The starting design was a 63-residue minibinder that laid two helices, joined by a loop, against a response regulator receiver domain-containing protein from Geobacteraceae. All structures and outcomes described here were computed, so a gain or loss in binding is a prediction rather than a measurement.

Target sequence: MKPDILLVEDNTDEVDLAMRVLAKELPKCRVARVRDGVEAIDYLINRELKVLPKVIFLDLKLPRLNGIEVLRILKSDSRTKSLPVVIMTSSQEQHDVIDCYALGANSYIVKPIDFREYFLVISSIARYWLAFNQPAPQPVWSAA

Starting sequence: MLSGLPFPIRLRLLIEKLLRKIARNIPEDNGEFALEEFGLFFRMAVKNFIKDDEFRRARRRRR

Computed backbone of the complex, before any changes:
Amino acid sequence: MKPDILLVEDNTDEVDLAMRVLAKELPKCRVARVRDGVEAIDYLINRELKVLPKVIFLDLKLPRLNGIEVLRILKSDSRTKSLPVVIMTSSQEQHDVIDCYALGANSYIVKPIDFREYFLVISSIARYWLAFNQPAPQPVWSAA
Amino acid sequence: MLSGLPFPIRLRLLIEKLLRKIARNIPEDNGEFALEEFGLFFRMAVKNFIKDDEFRRARRRRR
Repeated sequence: MKPDILLVEDNTDEVDLAMRVLAKELPKCRVARVRDGVEAIDYLINRELKVLPKVIFLDLKLPRLNGIEVLRILKSDSRTKSLPVVIMTSSQEQHDVIDCYALGANSYIVKPIDFREYFLVISSIARYWLAFNQPAPQPVWSAA
Repeated sequence: MLSGLPFPIRLRLLIEKLLRKIARNIPEDNGEFALEEFGLFFRMAVKNFIKDDEFRRARRRRR
């Protein structure tokens, strides 16, 4: 399976809701989910996939490896540093925003507490990154 | 928002705010979403609020 979005989120209710929004707004969108930062690194780096997702939706408040640590690892690795990472988190702390952009986050989204705003945010960022964004070419390290 | 109120009070205020927002959104919905989706959102928002409080407590202990 070649997902379009990798959703890194430990809250099952949020994953279920996000999947429902995406199924309604982008019915052909393929979404994979991992539950924490260790699973994210395993999926994106350790499995050595030939084709990576087009965008990552990354929560900061994750068990094991938190989202800041995941972001740092992804942006330091030549195979993943061009991969768009959209931070999706409840954190409004200015230091979190500053740190994420300094590490190379492509976007930082504060999760709304209004349902319709949440719907709009999910659908808008997915549409932008999947339909309008021109992705950077991925390095071909395993192909001769 | 910095309120200084005890956690149980802050949680109750969040729940009241969420319920008011959901109640406003249901009449505006043209059948796009089932009550189940509003329920998922409610649980998600409450869980995130609790997780945020735990994260803030952990930061204070490091000081």

The binder's first helix rested on the target's Ile113, Asp114 and Arg116. Its second helix supplied most of the interface, with Phe41 set among the target's Leu17, Ile113, Phe115 and Tyr118. Further along that helix, Lys51 paired with the target's Asp10 and Asp59, and Asp52 with its Lys61.

The first variant, K21I with E37D, ranked higher than the start. In the binder's second helix, Glu37 had lain against the target's Leu17, Arg20 and Phe115, whereas the shorter Asp37 formed salt bridges with Arg20 and Lys24. Ile21, in the first helix, only grazed the surface that the lysine had covered. The new charge pairing may explain the gain, although the changes were not tested apart. This became the working design.

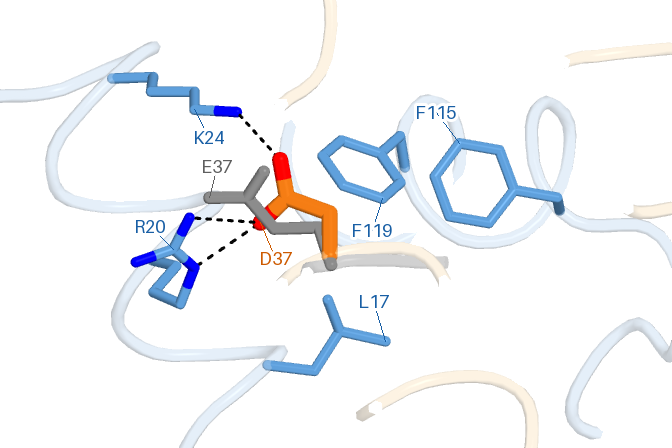
E37D near the target's Arg20, Lys24 and Phe115, with the old side chain in gray, the new one in orange and target residues in blue. Only one of the repeated predictions is pictured each time, with dashes for its possible hydrogen bonds; the description keeps to bonds found in a majority of the models.

With L14M, E36A and R43T, predicted binding was essentially unchanged. The binder's Met14 lay more fully against the target's Ile113, Ala36 gave up a salt bridge to Arg20, and Thr43 replaced a salt bridge to Asp13 with a hydrogen bond. Either these differences were small or they offset one another, and the working design was retained.

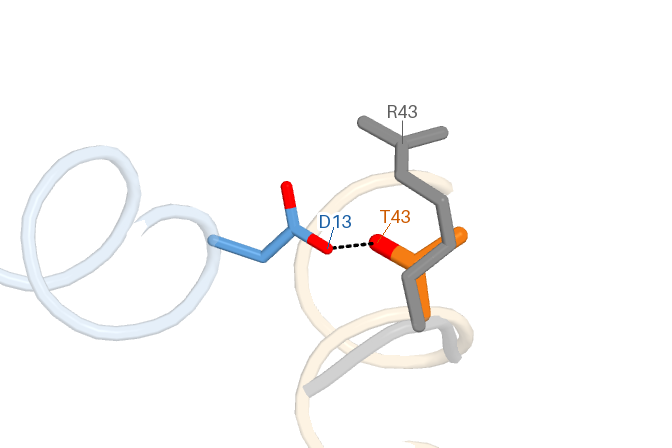
R43T beside the target's Asp13.

A variant carrying L40I and N48R ranked about level and was not adopted. In the second helix, Ile40 added the target's Arg20 to the leucine's contacts with Asp13, Asp16 and Leu17. Asn48 had hydrogen-bonded to the target's Asn11 and Glu14. Arg48 instead paired with Glu14 and reached the backbone of Lys111 and Pro112, but brought its positive charge close to that of Lys111.

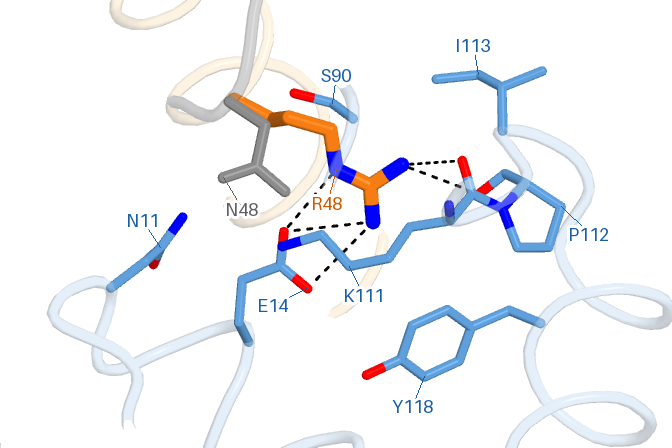
N48R among the target's Asn11, Glu14, Lys111 and Pro112.

Combining P27E, F33H and L40I improved predicted binding. In the binder's loop, His33 kept the phenylalanine's contacts with the target's Phe115 and Phe119 while exchanging Arg116 for Lys24. A polar ring may suit this border between aromatic and charged residues. Ile40 again reached Arg20, and Glu27 made no lasting contact. No single change could be credited, and all three entered the working design.

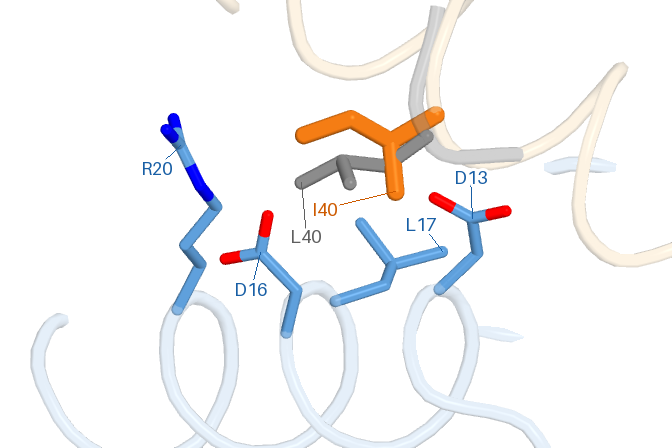
L40I against the target's Asp13, Asp16, Leu17 and Arg20.

The predicted effect of K17Y with H33S was negative. The binder's Tyr17 rested on the target's Ile113 much as the lysine had. Ser33 hydrogen-bonded to Arg20 but no longer covered Lys24, Phe115 or Phe119, which suggested that a small polar group was a poor substitute for a ring. The pair was discarded.

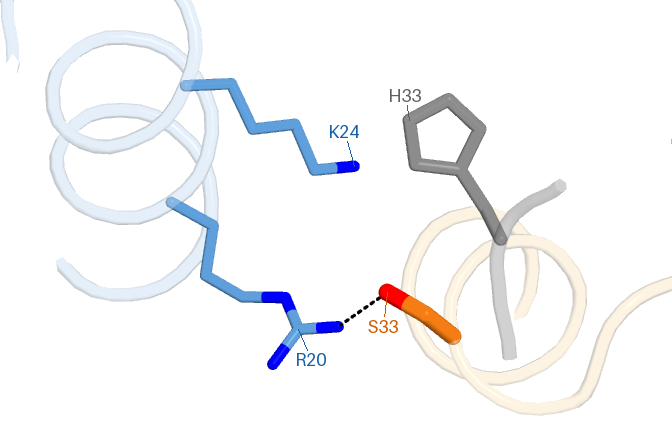
H33S with the target's Arg20 and Lys24, the old binder laid onto the new pose.

E32R alone left the ranking about where it was. Glu32, in the binder's loop, had made a backbone hydrogen bond to the target's Lys24, while Arg32 lacked that bond and sat near the like-charged Arg116. Neither difference appeared to matter much, perhaps because the loop could accommodate it. Glu32 was kept.

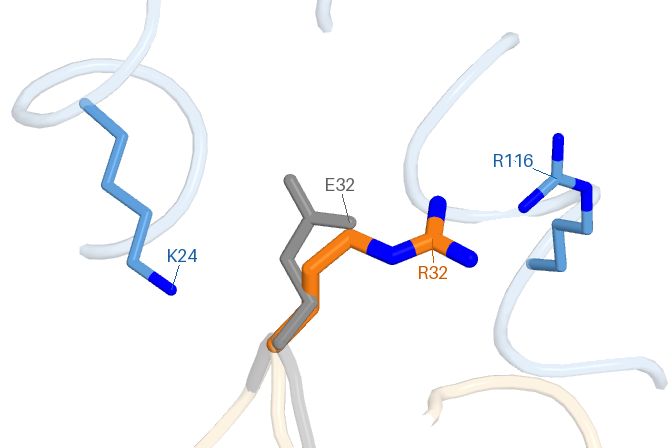
E32R near the target's Lys24 and Arg116.

The variant with L18Y, E36W and R43E ranked far lower and was rejected. It could not be placed on the target with confidence, so its contacts offered no explanation. Previously, the binder's Leu18 had brushed the target's Ile113, Glu36 had paired with Arg20, and Arg43 with Asp13. Repulsion between Glu43 and Asp13, or crowding by the new aromatic rings, could have contributed.

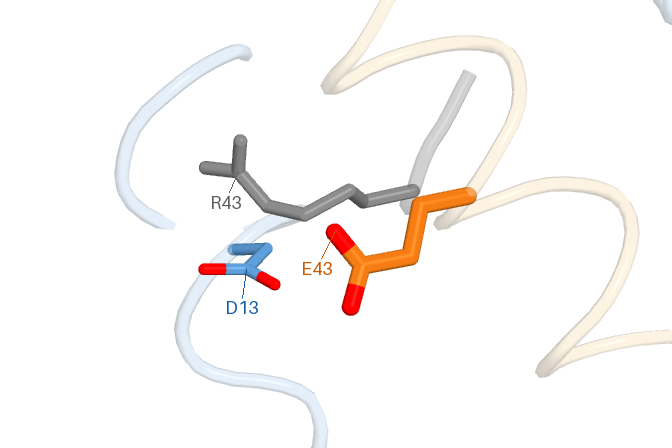
R43E and the target's Asp13.

M44Y with K47F, both in the second helix, reduced predicted binding. Met44 had fitted against the target's Asp13, Glu14 and Tyr118, with a backbone hydrogen bond to Asn11. Tyr44 reached toward Lys111 and Pro112, but that bond disappeared, as did those from the binder's Asn48 to Asn11 and Glu14. Phe47 also forfeited the lysine's salt bridge to Asp13. The rings seemed to disrupt a polar network, and neither was kept.

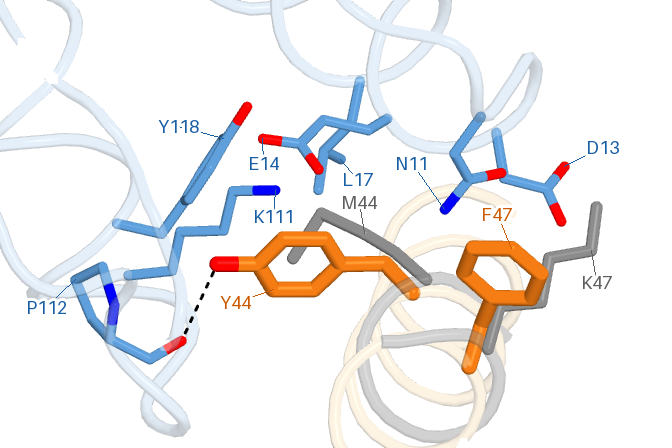
M44Y and K47F near the target's Asn11, Asp13, Glu14 and Tyr118.

M1P together with N48R ranked worse and was set aside. The binder's first residue had no persistent target contact in either form. Arg48 made the same contacts as before, including the close approach to the target's Lys111, and Met44 again lost its bond to Asn11. With neither arginine variant improving, the smaller, neutral asparagine appeared at least as well suited to this site.

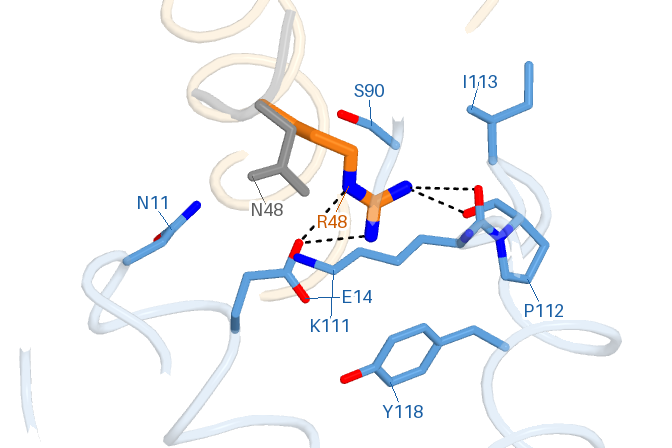
N48R with the target's Glu14, Ser90, Lys111 and Pro112.

Predicted binding fell with H33F, F38I and R43Y, so the working design stood. Restoring the binder's Phe33 traded the target's Lys24 back for Arg116, and Ile38 still touched Phe115, though without an aromatic ring. Tyr43 lay against Asp13 but could not form a salt bridge. Since that bridge had earlier been lost in a variant that ranked level, it was unlikely to be the whole explanation.

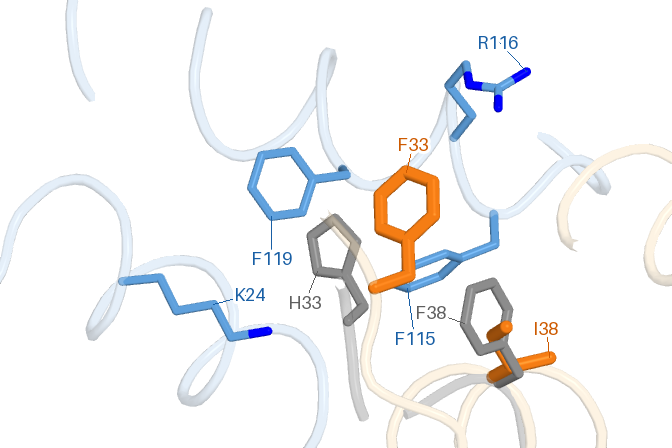
H33F and F38I near the target's Lys24, Phe115, Arg116 and Phe119.

The single change A45V had a positive predicted effect. Ala45, in the second helix, had made no regular contact with the target, whereas valine reached Ile113. Its additional methyl groups probably filled a small gap beside this hydrophobic side chain, and the surrounding contacts were undisturbed. Val45 joined the working design.

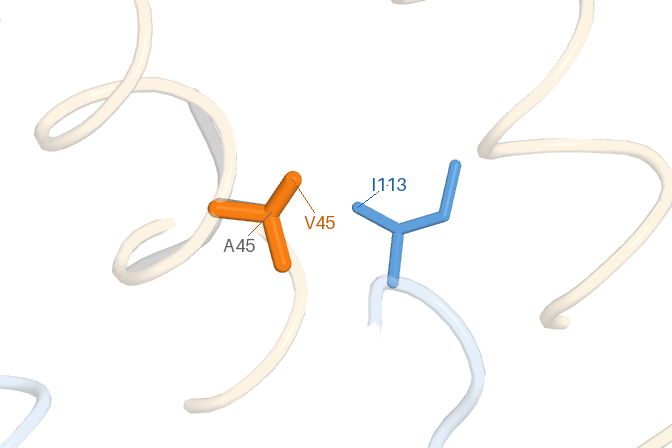
A45V beside the target's Ile113.

N25T, E36K and D52H together ranked far worse and were dropped. The binder's Asn25 had hydrogen-bonded to the target's Asp114 and the backbone of Phe115, but Thr25 merely rested on Arg116. Lys36 put a positive charge beside Arg20, and His52 lost the aspartate's salt bridge to Lys61 and hydrogen bond to Ser90. Polar pairings were thus removed at widely separated sites, which may account for the size of the decline.

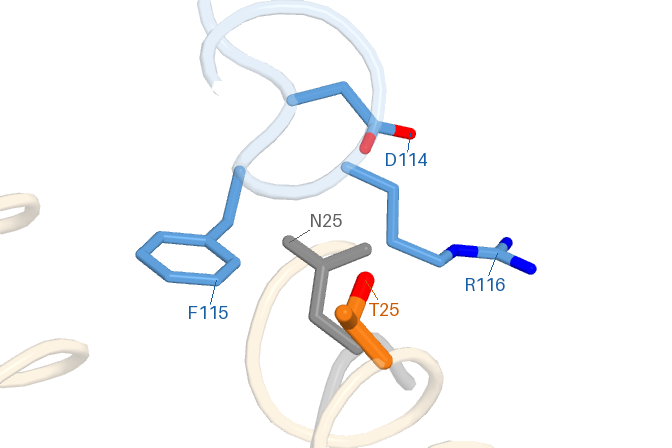
N25T near the target's Asp114, Phe115 and Arg116.

For R24M, E36A and M44I, predicted binding was reduced. The binder's Met24 and Ala36 lost the salt bridges to the target's Asp114 and Arg20, respectively. Ile44 touched Leu17 but gave up Tyr118 and the backbone bond to Asn11, possibly because a branched side chain lacks methionine's reach. Ala36 had been tolerated in an earlier combination, making the other changes likelier causes. None was carried forward.

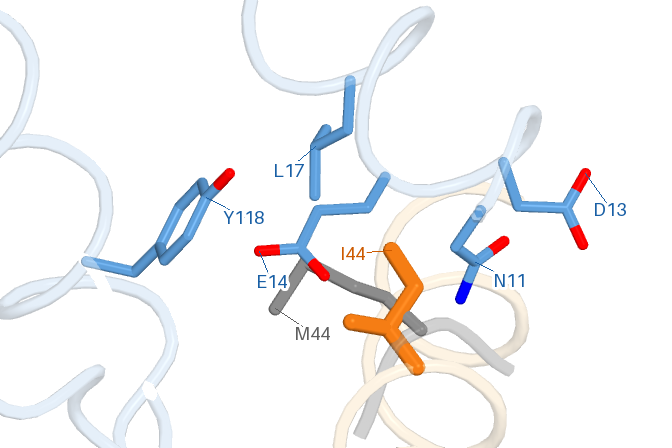
M44I among the target's Asn11, Glu14, Leu17 and Tyr118.

The variant bearing N30G, A34P and R56E ranked better and became the working design. Arg56, late in the binder's second helix, had held no steady contact, while Glu56 formed a salt bridge with the target's Lys61 despite lying near Asp96. Gly30 and Pro34 did not engage the target, though they might have favored a suitable loop shape. The separate contributions were unresolved.

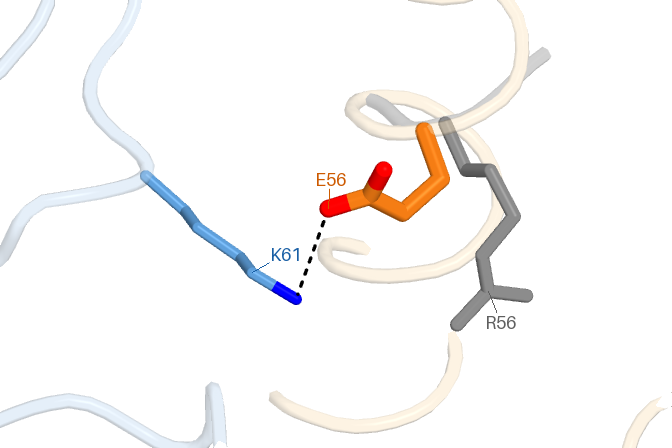
R56E beside the target's Lys61.

E36K, R43D and M44I had a negative predicted effect and were not retained. The binder's Lys36 and Asp43 now carried the same charges as their former partners, the target's Arg20 and Asp13, and neither stayed in contact. Ile44 again lost Tyr118 and the bond to Asn11. Any of these losses could have lowered the ranking.

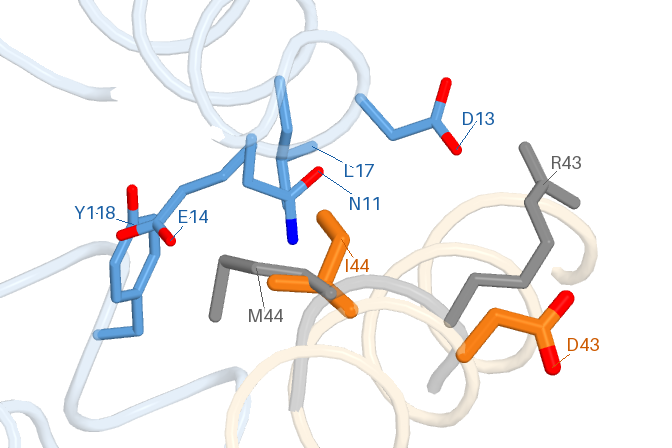
M44I and R43D near the target's Asn11, Asp13, Glu14 and Tyr118.

With F38L and I40H, the design ranked far lower, and both changes were rejected. The binder's Leu38 remained against the target's Phe115. His40 hydrogen-bonded to Asp13 and still touched Asp16, but left Leu17 and Arg20. A polar ring was probably a poor replacement for that hydrophobic contact, although removing the Phe38 ring may also have been costly.

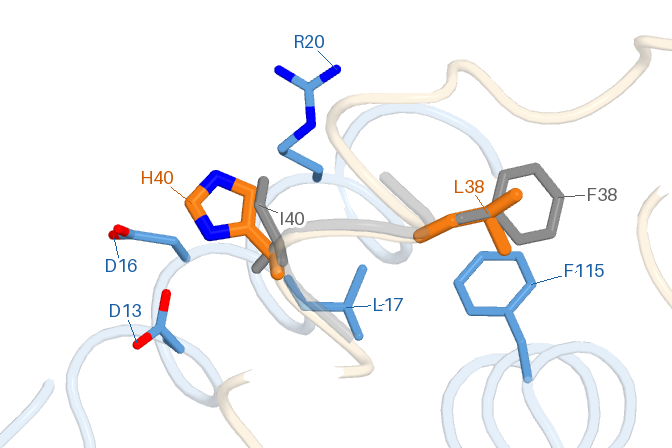
I40H and F38L with the target's Asp13, Asp16, Leu17, Arg20 and Phe115.

The best design overall carried K21I, P27E, N30G, F33H, A34P, E37D, L40I, A45V and R56E. It ranked far higher than the start, and its interface was predicted with confidence.

Final sequence: MLSGLPFPIRLRLLIEKLLRIIARNIEEDGGEHPLEDFGIFFRMVVKNFIKDDEFERARRRRR

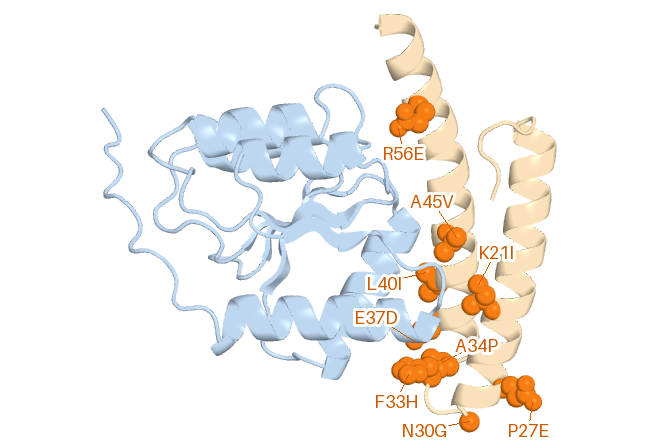
The final complex, with the target in pale blue, the binder in pale orange and side chains that differ from the start as orange spheres.

Taken together, the predictions favored a hydrophobic center covering the target's Leu17, Ile113, Phe115 and Tyr118. The binder supplied it with aromatic Phe38 and Phe41, branched Ile40, flexible Met44 and small Val45, while the His33 ring covered the edge by the target's Phe119. Val45 was the only gain traced to a single change, and Phe41 was never varied.

Around this center, the favored designs matched the target's charges: Asp37 and Glu36 faced its Arg20, Arg43 and Lys47 its Asp13, Lys51 its Asp10 and Asp59, and Asp52 and Glu56 its Lys61. The neutral amides of the binder's Asn25 and Asn48 provided hydrogen bonds. Although the evidence came from combined changes, the predictions argued against reversing the charge at binder positions 36 or 43, removing the rings at 33 or 38, placing a polar residue at 40, and replacing Met44 with a branched or aromatic side chain.